Side-chain swaps in a minibinder against an oxygenase ferredoxin

The target was the ferredoxin subunit of a non-heme iron oxygenase. Its site consisted mostly of loops and faced two helices of a 73-residue minibinder.

Target sequence: MELLRLSTTKEVPPGEMHQFKIKGKELLVVNIDNHFYCLEARCTHAGAPLTEGTLDGDVLTCPWHGSRFRVTDGSIVGGPASKPLNTYKITIKDDQLFVEA

Starting binder: SAEIRAAIRADRGDLIDDFKWIKKLKAEIKALKKQGGSKKNRKQIRKLRRQLRMAKAYAPKIARRYRRHLRQQ

Here is the predicted structure of the unmutated complex.
């Protein structure tokens, strides 16, 4: 596992989610009340770009078919998706966001 | 087992939904082309083609998962 720099913390304000592409992976970073989470960026149902979805609290809704995922652990809140999102560890150093990928 | 059968049903549903989405996107693109080549329509067509490419690229991943679960049955 390598620690890869994504952005500053200020580039992902609270309540927002931003997509990053690094080493061929599409990652989604979500800021909930200054707690940062990282998940795979494509819905497990049909590959929809989750950054184009909606975030309500810690629940992410896919823009294509409405699958819902818990941001904190990638778990399914509602279908049609049946496979959770992979998650990745975020490390913050000096207001910089890093991911282990 | 019941878990494997449930996974098979879910994979089949995912494939069906992905193919329906692909069909819908193709139909929307065709409809916009019939409306003519306005700048707004061309921009929307490019957006829909990107989504179509993404949905098509994901179908093999679902199919591989489906086949794996069938072998475990």
């Amino acid at each position: 596992m390598e620690l890869l720099r994504l952005s500053t913390t200020k580039e992902v304000p609270p309540g927002e989610m931003h997509q990053f592409k690094i080493k061929g992976k599409e990652l989604l970073v979500v800021n909930i009340d200054n707690h940062f989470y990282c998940l795979e960026a494509r819905c497990t149902h049909a590959g929809a770009p989750l950054t184009e979805g909606t975030l309500d609290g810690d629940v992410l809704t896919c823009p294509w078919h409405g699958s819902r995922f818990r941001v904190t652990d990638g778990s399914i809140v509602g279908g049609p998706a049946s496979k959770p999102l992979n998650t990745y560890k975020i490390t913050i150093k000096d207001d910089q966001l890093f991911v282990e990928a | 087992s019941a878990e494997i059968r449930a996974a098979i049903r879910a994979d089949r549903g995912d494939l069906i939904d992905d193919f329906k989405w692909i069909k819908k996107l193709k139909a929307e693109i065709k409809a916009l082309k019939k409306q003519g080549g306005s700048k707004k329509n061309r921009k929307q067509i490019r957006k829909l083609r990107r989504q179509l490419r993404m949905a098509k690229a994901y179908a093999p991943k679902i199919a591989r998962r489906y086949r794996r679960h069938l072998r475990q049955q």

All structures and outcomes here were computed from models of the interface, and none was measured.

The first variant combined W21K, M54W and Y58L. The binder's Trp21 had rested against target Trp64 and His65, its Met54 against target Arg42, Pro49 and Trp64, and its Tyr58 against target Thr44, Ala46 and Gly47. Predicted affinity fell sharply, and no reliable binding pose emerged. Reshaping three packing residues at once probably spoiled the fit.

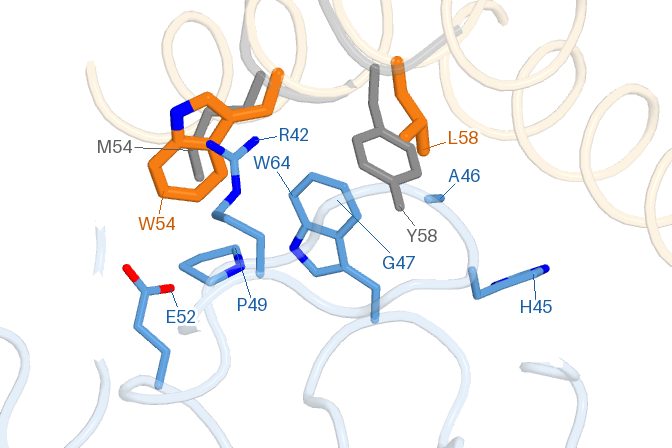
M54W and Y58L overlaid on the earlier pose, old side chains gray and new ones orange, with target residues including Gly47, Pro49 and Trp64 in blue. These views use one predicted model apiece and draw its polar contacts as dashes; some don't hold up in repeat predictions, and the text doesn't count them.

Next came A10T, D17P and Y58R. Binder Ala10 had grazed target Ser82, binder Asp17 had hydrogen-bonded to target His45, and the tyrosine had covered the same loop as that histidine. The set was computed to be highly unfavorable, leaving the binder's placement uncertain. Proline cannot make that side-chain bond and may also have distorted the first helix.

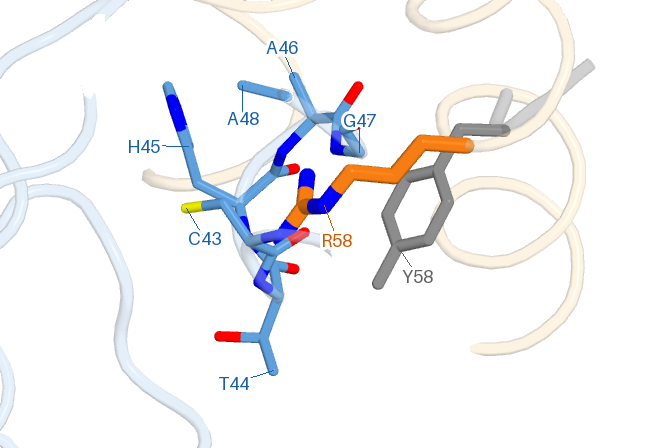
Y58R overlaid near target Thr44, Ala46 and Gly47.

D14S, Q51V and R65Y replaced residues that touched target His45, Trp64 and Lys83, respectively. Predicted affinity fell steeply, with no dependable pose. Serine and valine are both modest helix formers, which may have compounded any lost packing.

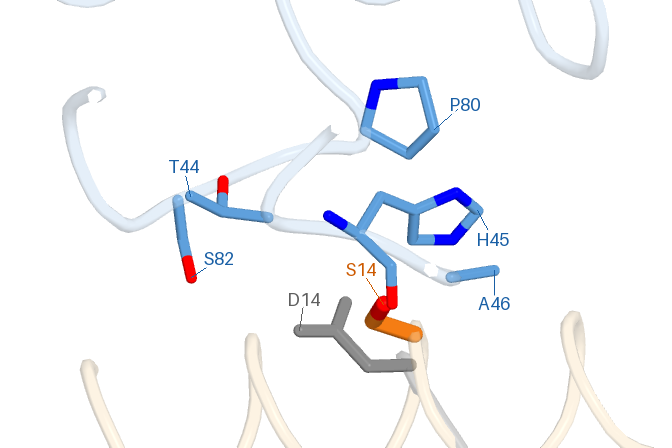
D14S overlaid near target His45 and Pro80.

A55Y and R65T changed an alanine lying against target Trp64 and the arginine beside target Lys83. The pair was computed to be strongly unfavorable, and the complex could not be modelled with confidence. Tyrosine may have been too large for the alanine's space.

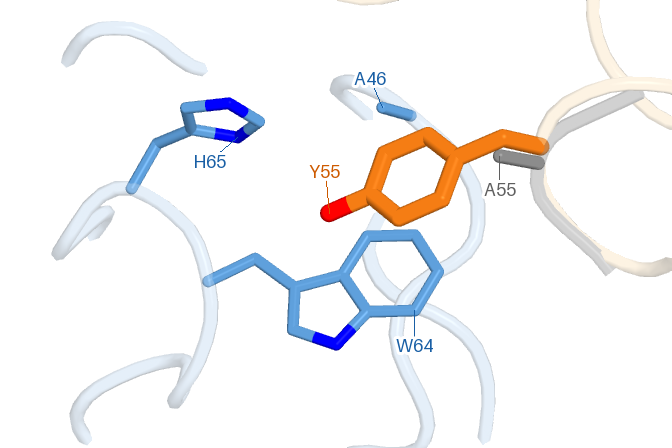
A55Y overlaid near target Trp64 and His65.

In D14A, W21K and I62V, the aspartate had contacted target His45, the isoleucine had brushed it, and the tryptophan had met target Trp64 and His65. A large fall in predicted affinity followed, without a clear pose. Flexible, charged lysine was plausibly a poor substitute for a broad ring against two aromatic side chains.

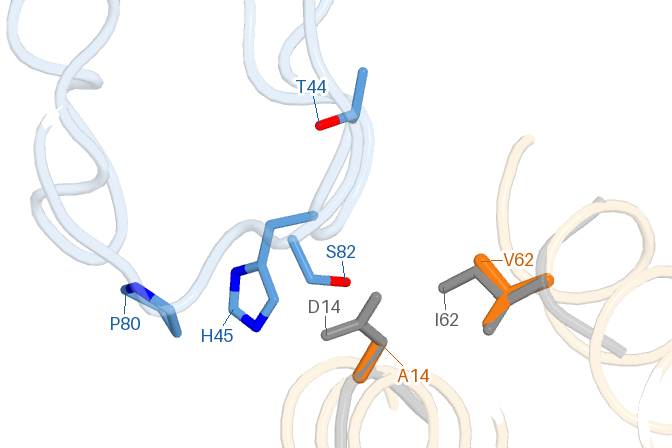
D14A and I62V overlaid near target His45.

W21S and M54L altered two residues that shared target Trp64 as a partner. Predicted affinity fell far below that of the start, and the binder found no convincing position. Serine offers little packing surface, though branched leucine could also have fitted worse than methionine.

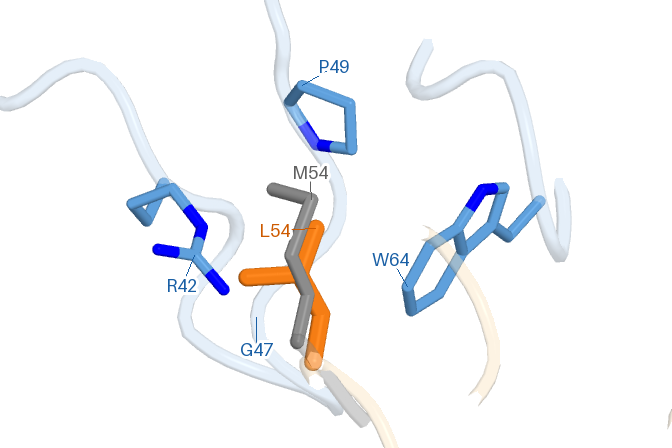
M54L overlaid near target Arg42, Pro49 and Trp64.

R50K and Q51Y changed neighbors on the second helix, where the arginine had formed a salt bridge with target Glu52 and the glutamine had touched target Trp64. Predicted affinity rose sharply. Binder Lys50 kept the bridge, while binder Tyr51 lay against target Pro49, Glu52 and Trp64 and hydrogen-bonded to that glutamate. A ring with a polar tip likely suited this patch of nonpolar surface beside an acid, although neither swap was tested alone. Both were carried forward in the best design so far.

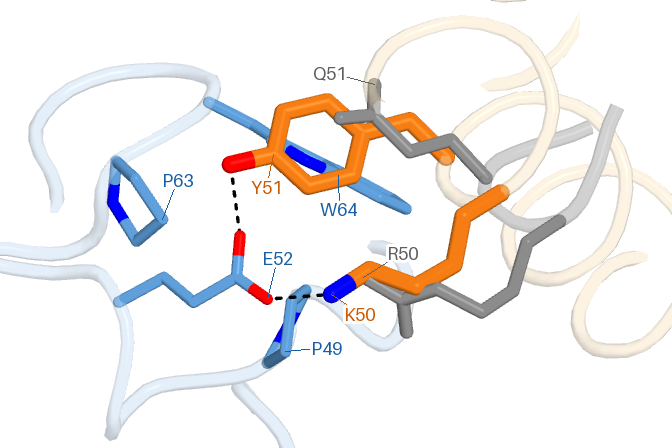
Q51Y and R50K with target Pro49, Glu52 and Trp64.

On this new background, D14E and Y51V changed the aspartate beside target His45 and the tyrosine bonded to target Glu52. The result was computed to be very unfavorable. The binder shifted, putting its Glu14 against target His65 and its Val51 against target Pro63. Its Asp17 and Trp21 found new partners, but its Asp18 lost target Ala46 and its Met54 lost target Arg42 and Pro49. The new contacts apparently could not make up for the old arrangement.

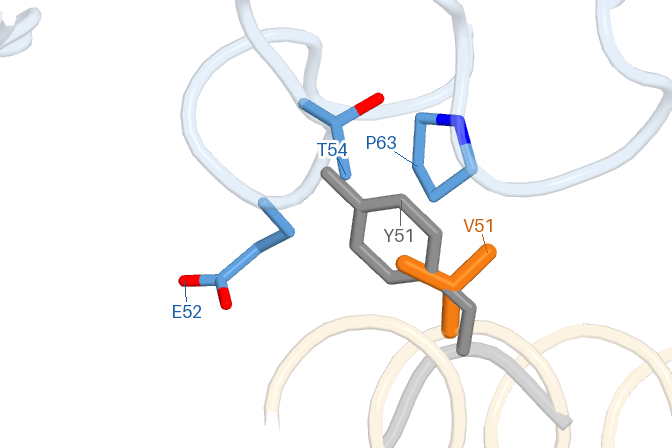
Y51V near target Glu52 and Pro63, with the earlier binder overlaid on the new pose.

K47L and Y51A replaced a lysine that only skimmed target Glu52 and the tyrosine bonded to it. Predicted affinity fell heavily, and the pose became uncertain. Alanine presumably could not span the patch that the ring had covered.

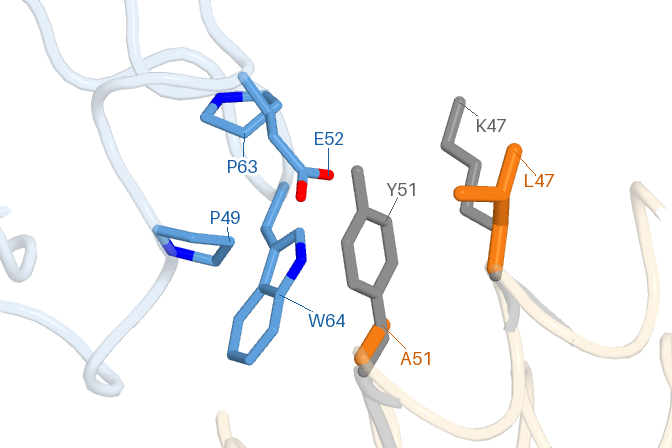
Y51A and K47L overlaid near target Pro49, Glu52 and Trp64.

D14Y, A55Y and Y58D altered the contacts with target His45, Trp64 and the Ala46–Gly47 stretch, respectively. Together they were computed to be strongly unfavorable, yielding no trustworthy complex. The added rings may have crowded the interface, while aspartate put a charge where an aromatic face had been.

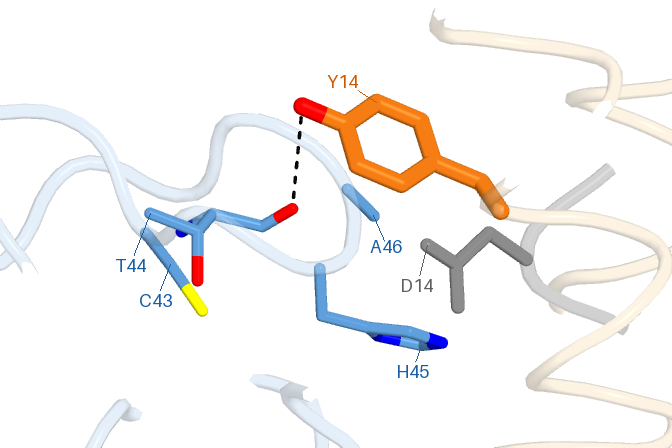
D14Y with target Thr44, His45 and Ala46.

K47T, K50L and Y51F changed the residues that met target Glu52 through a glancing contact, a salt bridge and a hydrogen bond. Predicted affinity fell by a wide margin, with no secure placement. Phenylalanine retained the ring, so the loss of polar partners for the glutamate was a plausible cause.

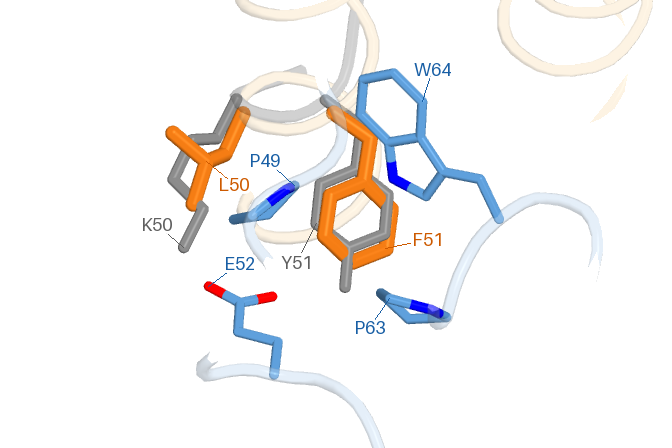
Y51F and K50L overlaid near target Glu52 and Trp64.

Another variant joined W21K, K50R and R65T, at positions facing target Trp64 and His65, target Glu52, and target Lys83, in that order. It was computed to be highly unfavorable and lacked a reliable pose. Arginine preserved the charge near the glutamate, which cast more suspicion on the other swaps.

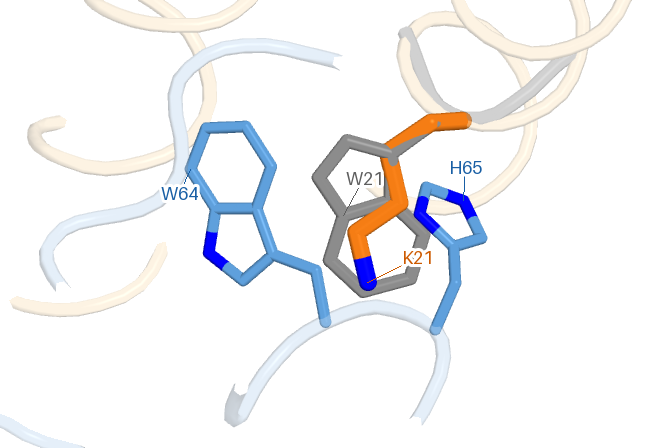
W21K overlaid near target Trp64 and His65.

W21F, Y51N and I62S replaced both rings touching target Trp64, plus the isoleucine at the edge of target His45. Predicted affinity fell greatly, and the binding geometry was unresolved. The smaller side chains probably left too little surface in contact.

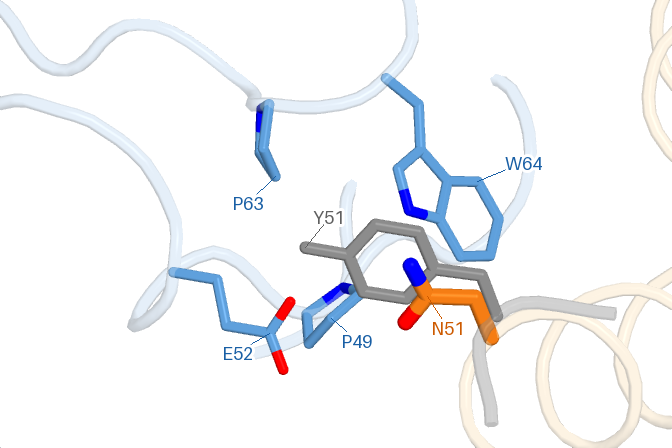
Y51N with target Pro49, Glu52 and Trp64.

With D18E, A55R and R65Y, the contacts at stake were target Ala46, Trp64 and Lys83. The combination was computed to be very unfavorable, giving no credible pose. A long, charged arginine may not have fitted where alanine met the target's tryptophan.

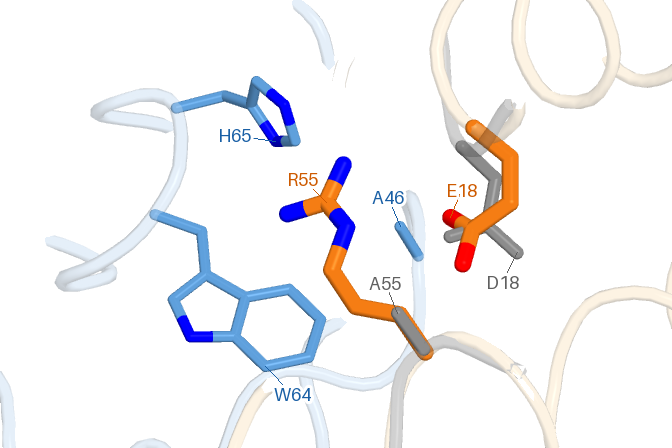
A55R and D18E overlaid near target Ala46 and Trp64.

F19L, K20R and K50R changed two residues with no lasting target contact and the lysine paired with target Glu52. Predicted affinity rose. Binder Arg50 kept the salt bridge, and binder Leu19 and Arg20 still made no consistent contact, so the contacts at these positions did not explain the gain. All three swaps entered the best design so far.

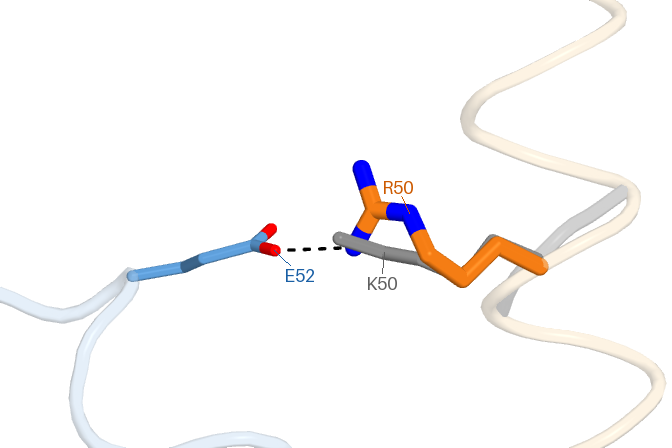
K50R with target Glu52.

From there, R50I and A55Y replaced the arginine bridging to target Glu52 and the alanine against target Trp64. Predicted affinity fell steeply, and no pose could be trusted. Isoleucine cannot pair with an acid, and tyrosine may again have caused crowding.

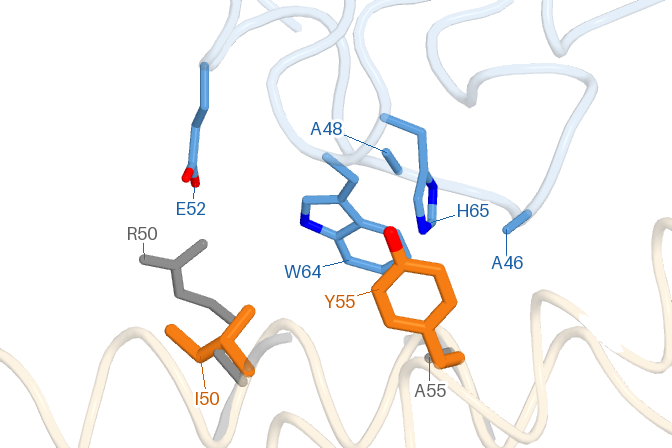
A55Y and R50I overlaid near target Glu52 and Trp64.

Y51L and R65Q exchanged the tyrosine on target Pro49, Glu52 and Trp64 and an arginine that touched target Lys83 despite their like charges. The swaps were computed to be strongly unfavorable, with placement in doubt. Any relief of repulsion was seemingly outweighed, perhaps by the loss of the ring and its hydroxyl.

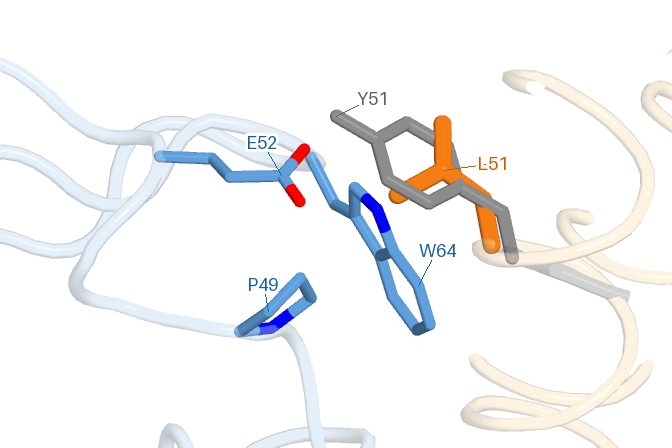
Y51L overlaid near target Pro49, Glu52 and Trp64.

D14P, D18S and R65K acted on residues lying against target His45, Ala46 and Lys83. Predicted affinity fell sharply, without a well-defined complex. Proline may have disrupted the helix where it met the target's His45 loop.

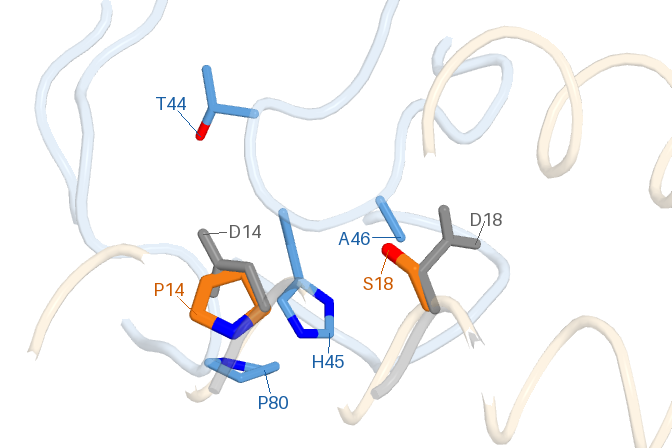
D14P and D18S overlaid near target His45 and Ala46.

The best design overall carried F19L, K20R and Q51Y, with binder position 50 back at its original arginine. Its predicted affinity was far above that of the start, and its confidently modelled interface also included a salt bridge from binder Asp11 to target Lys83.

Final binder: SAEIRAAIRADRGDLIDDLRWIKKLKAEIKALKKQGGSKKNRKQIRKLRRYLRMAKAYAPKIARRYRRHLRQQ

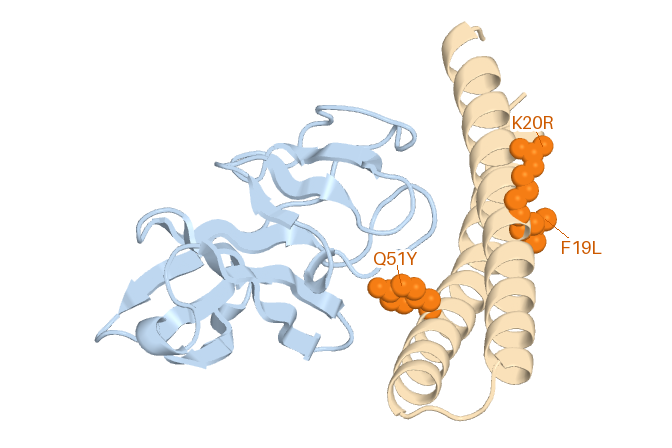
The final complex, with the target pale blue, the binder pale orange and the side chains changed by F19L, K20R and Q51Y as orange spheres.

The predictions favored a binder that surrounded target Trp64 and gave target Glu52 polar partners. On the binder, that meant tyrosine at 51, arginine or lysine at 50, a broad tryptophan at 21, a flexible methionine at 54 and a small alanine at 55. Along the target's His45 loop, the best design kept its Asp14, Asp17, Asp18 and Tyr58. Because swaps always came in groups, these individual preferences remained inferences. The predictions argued against combinations that shrank the binder's interface rings, added bulk at its position 55, put proline in its first helix or left target Glu52 without a polar partner.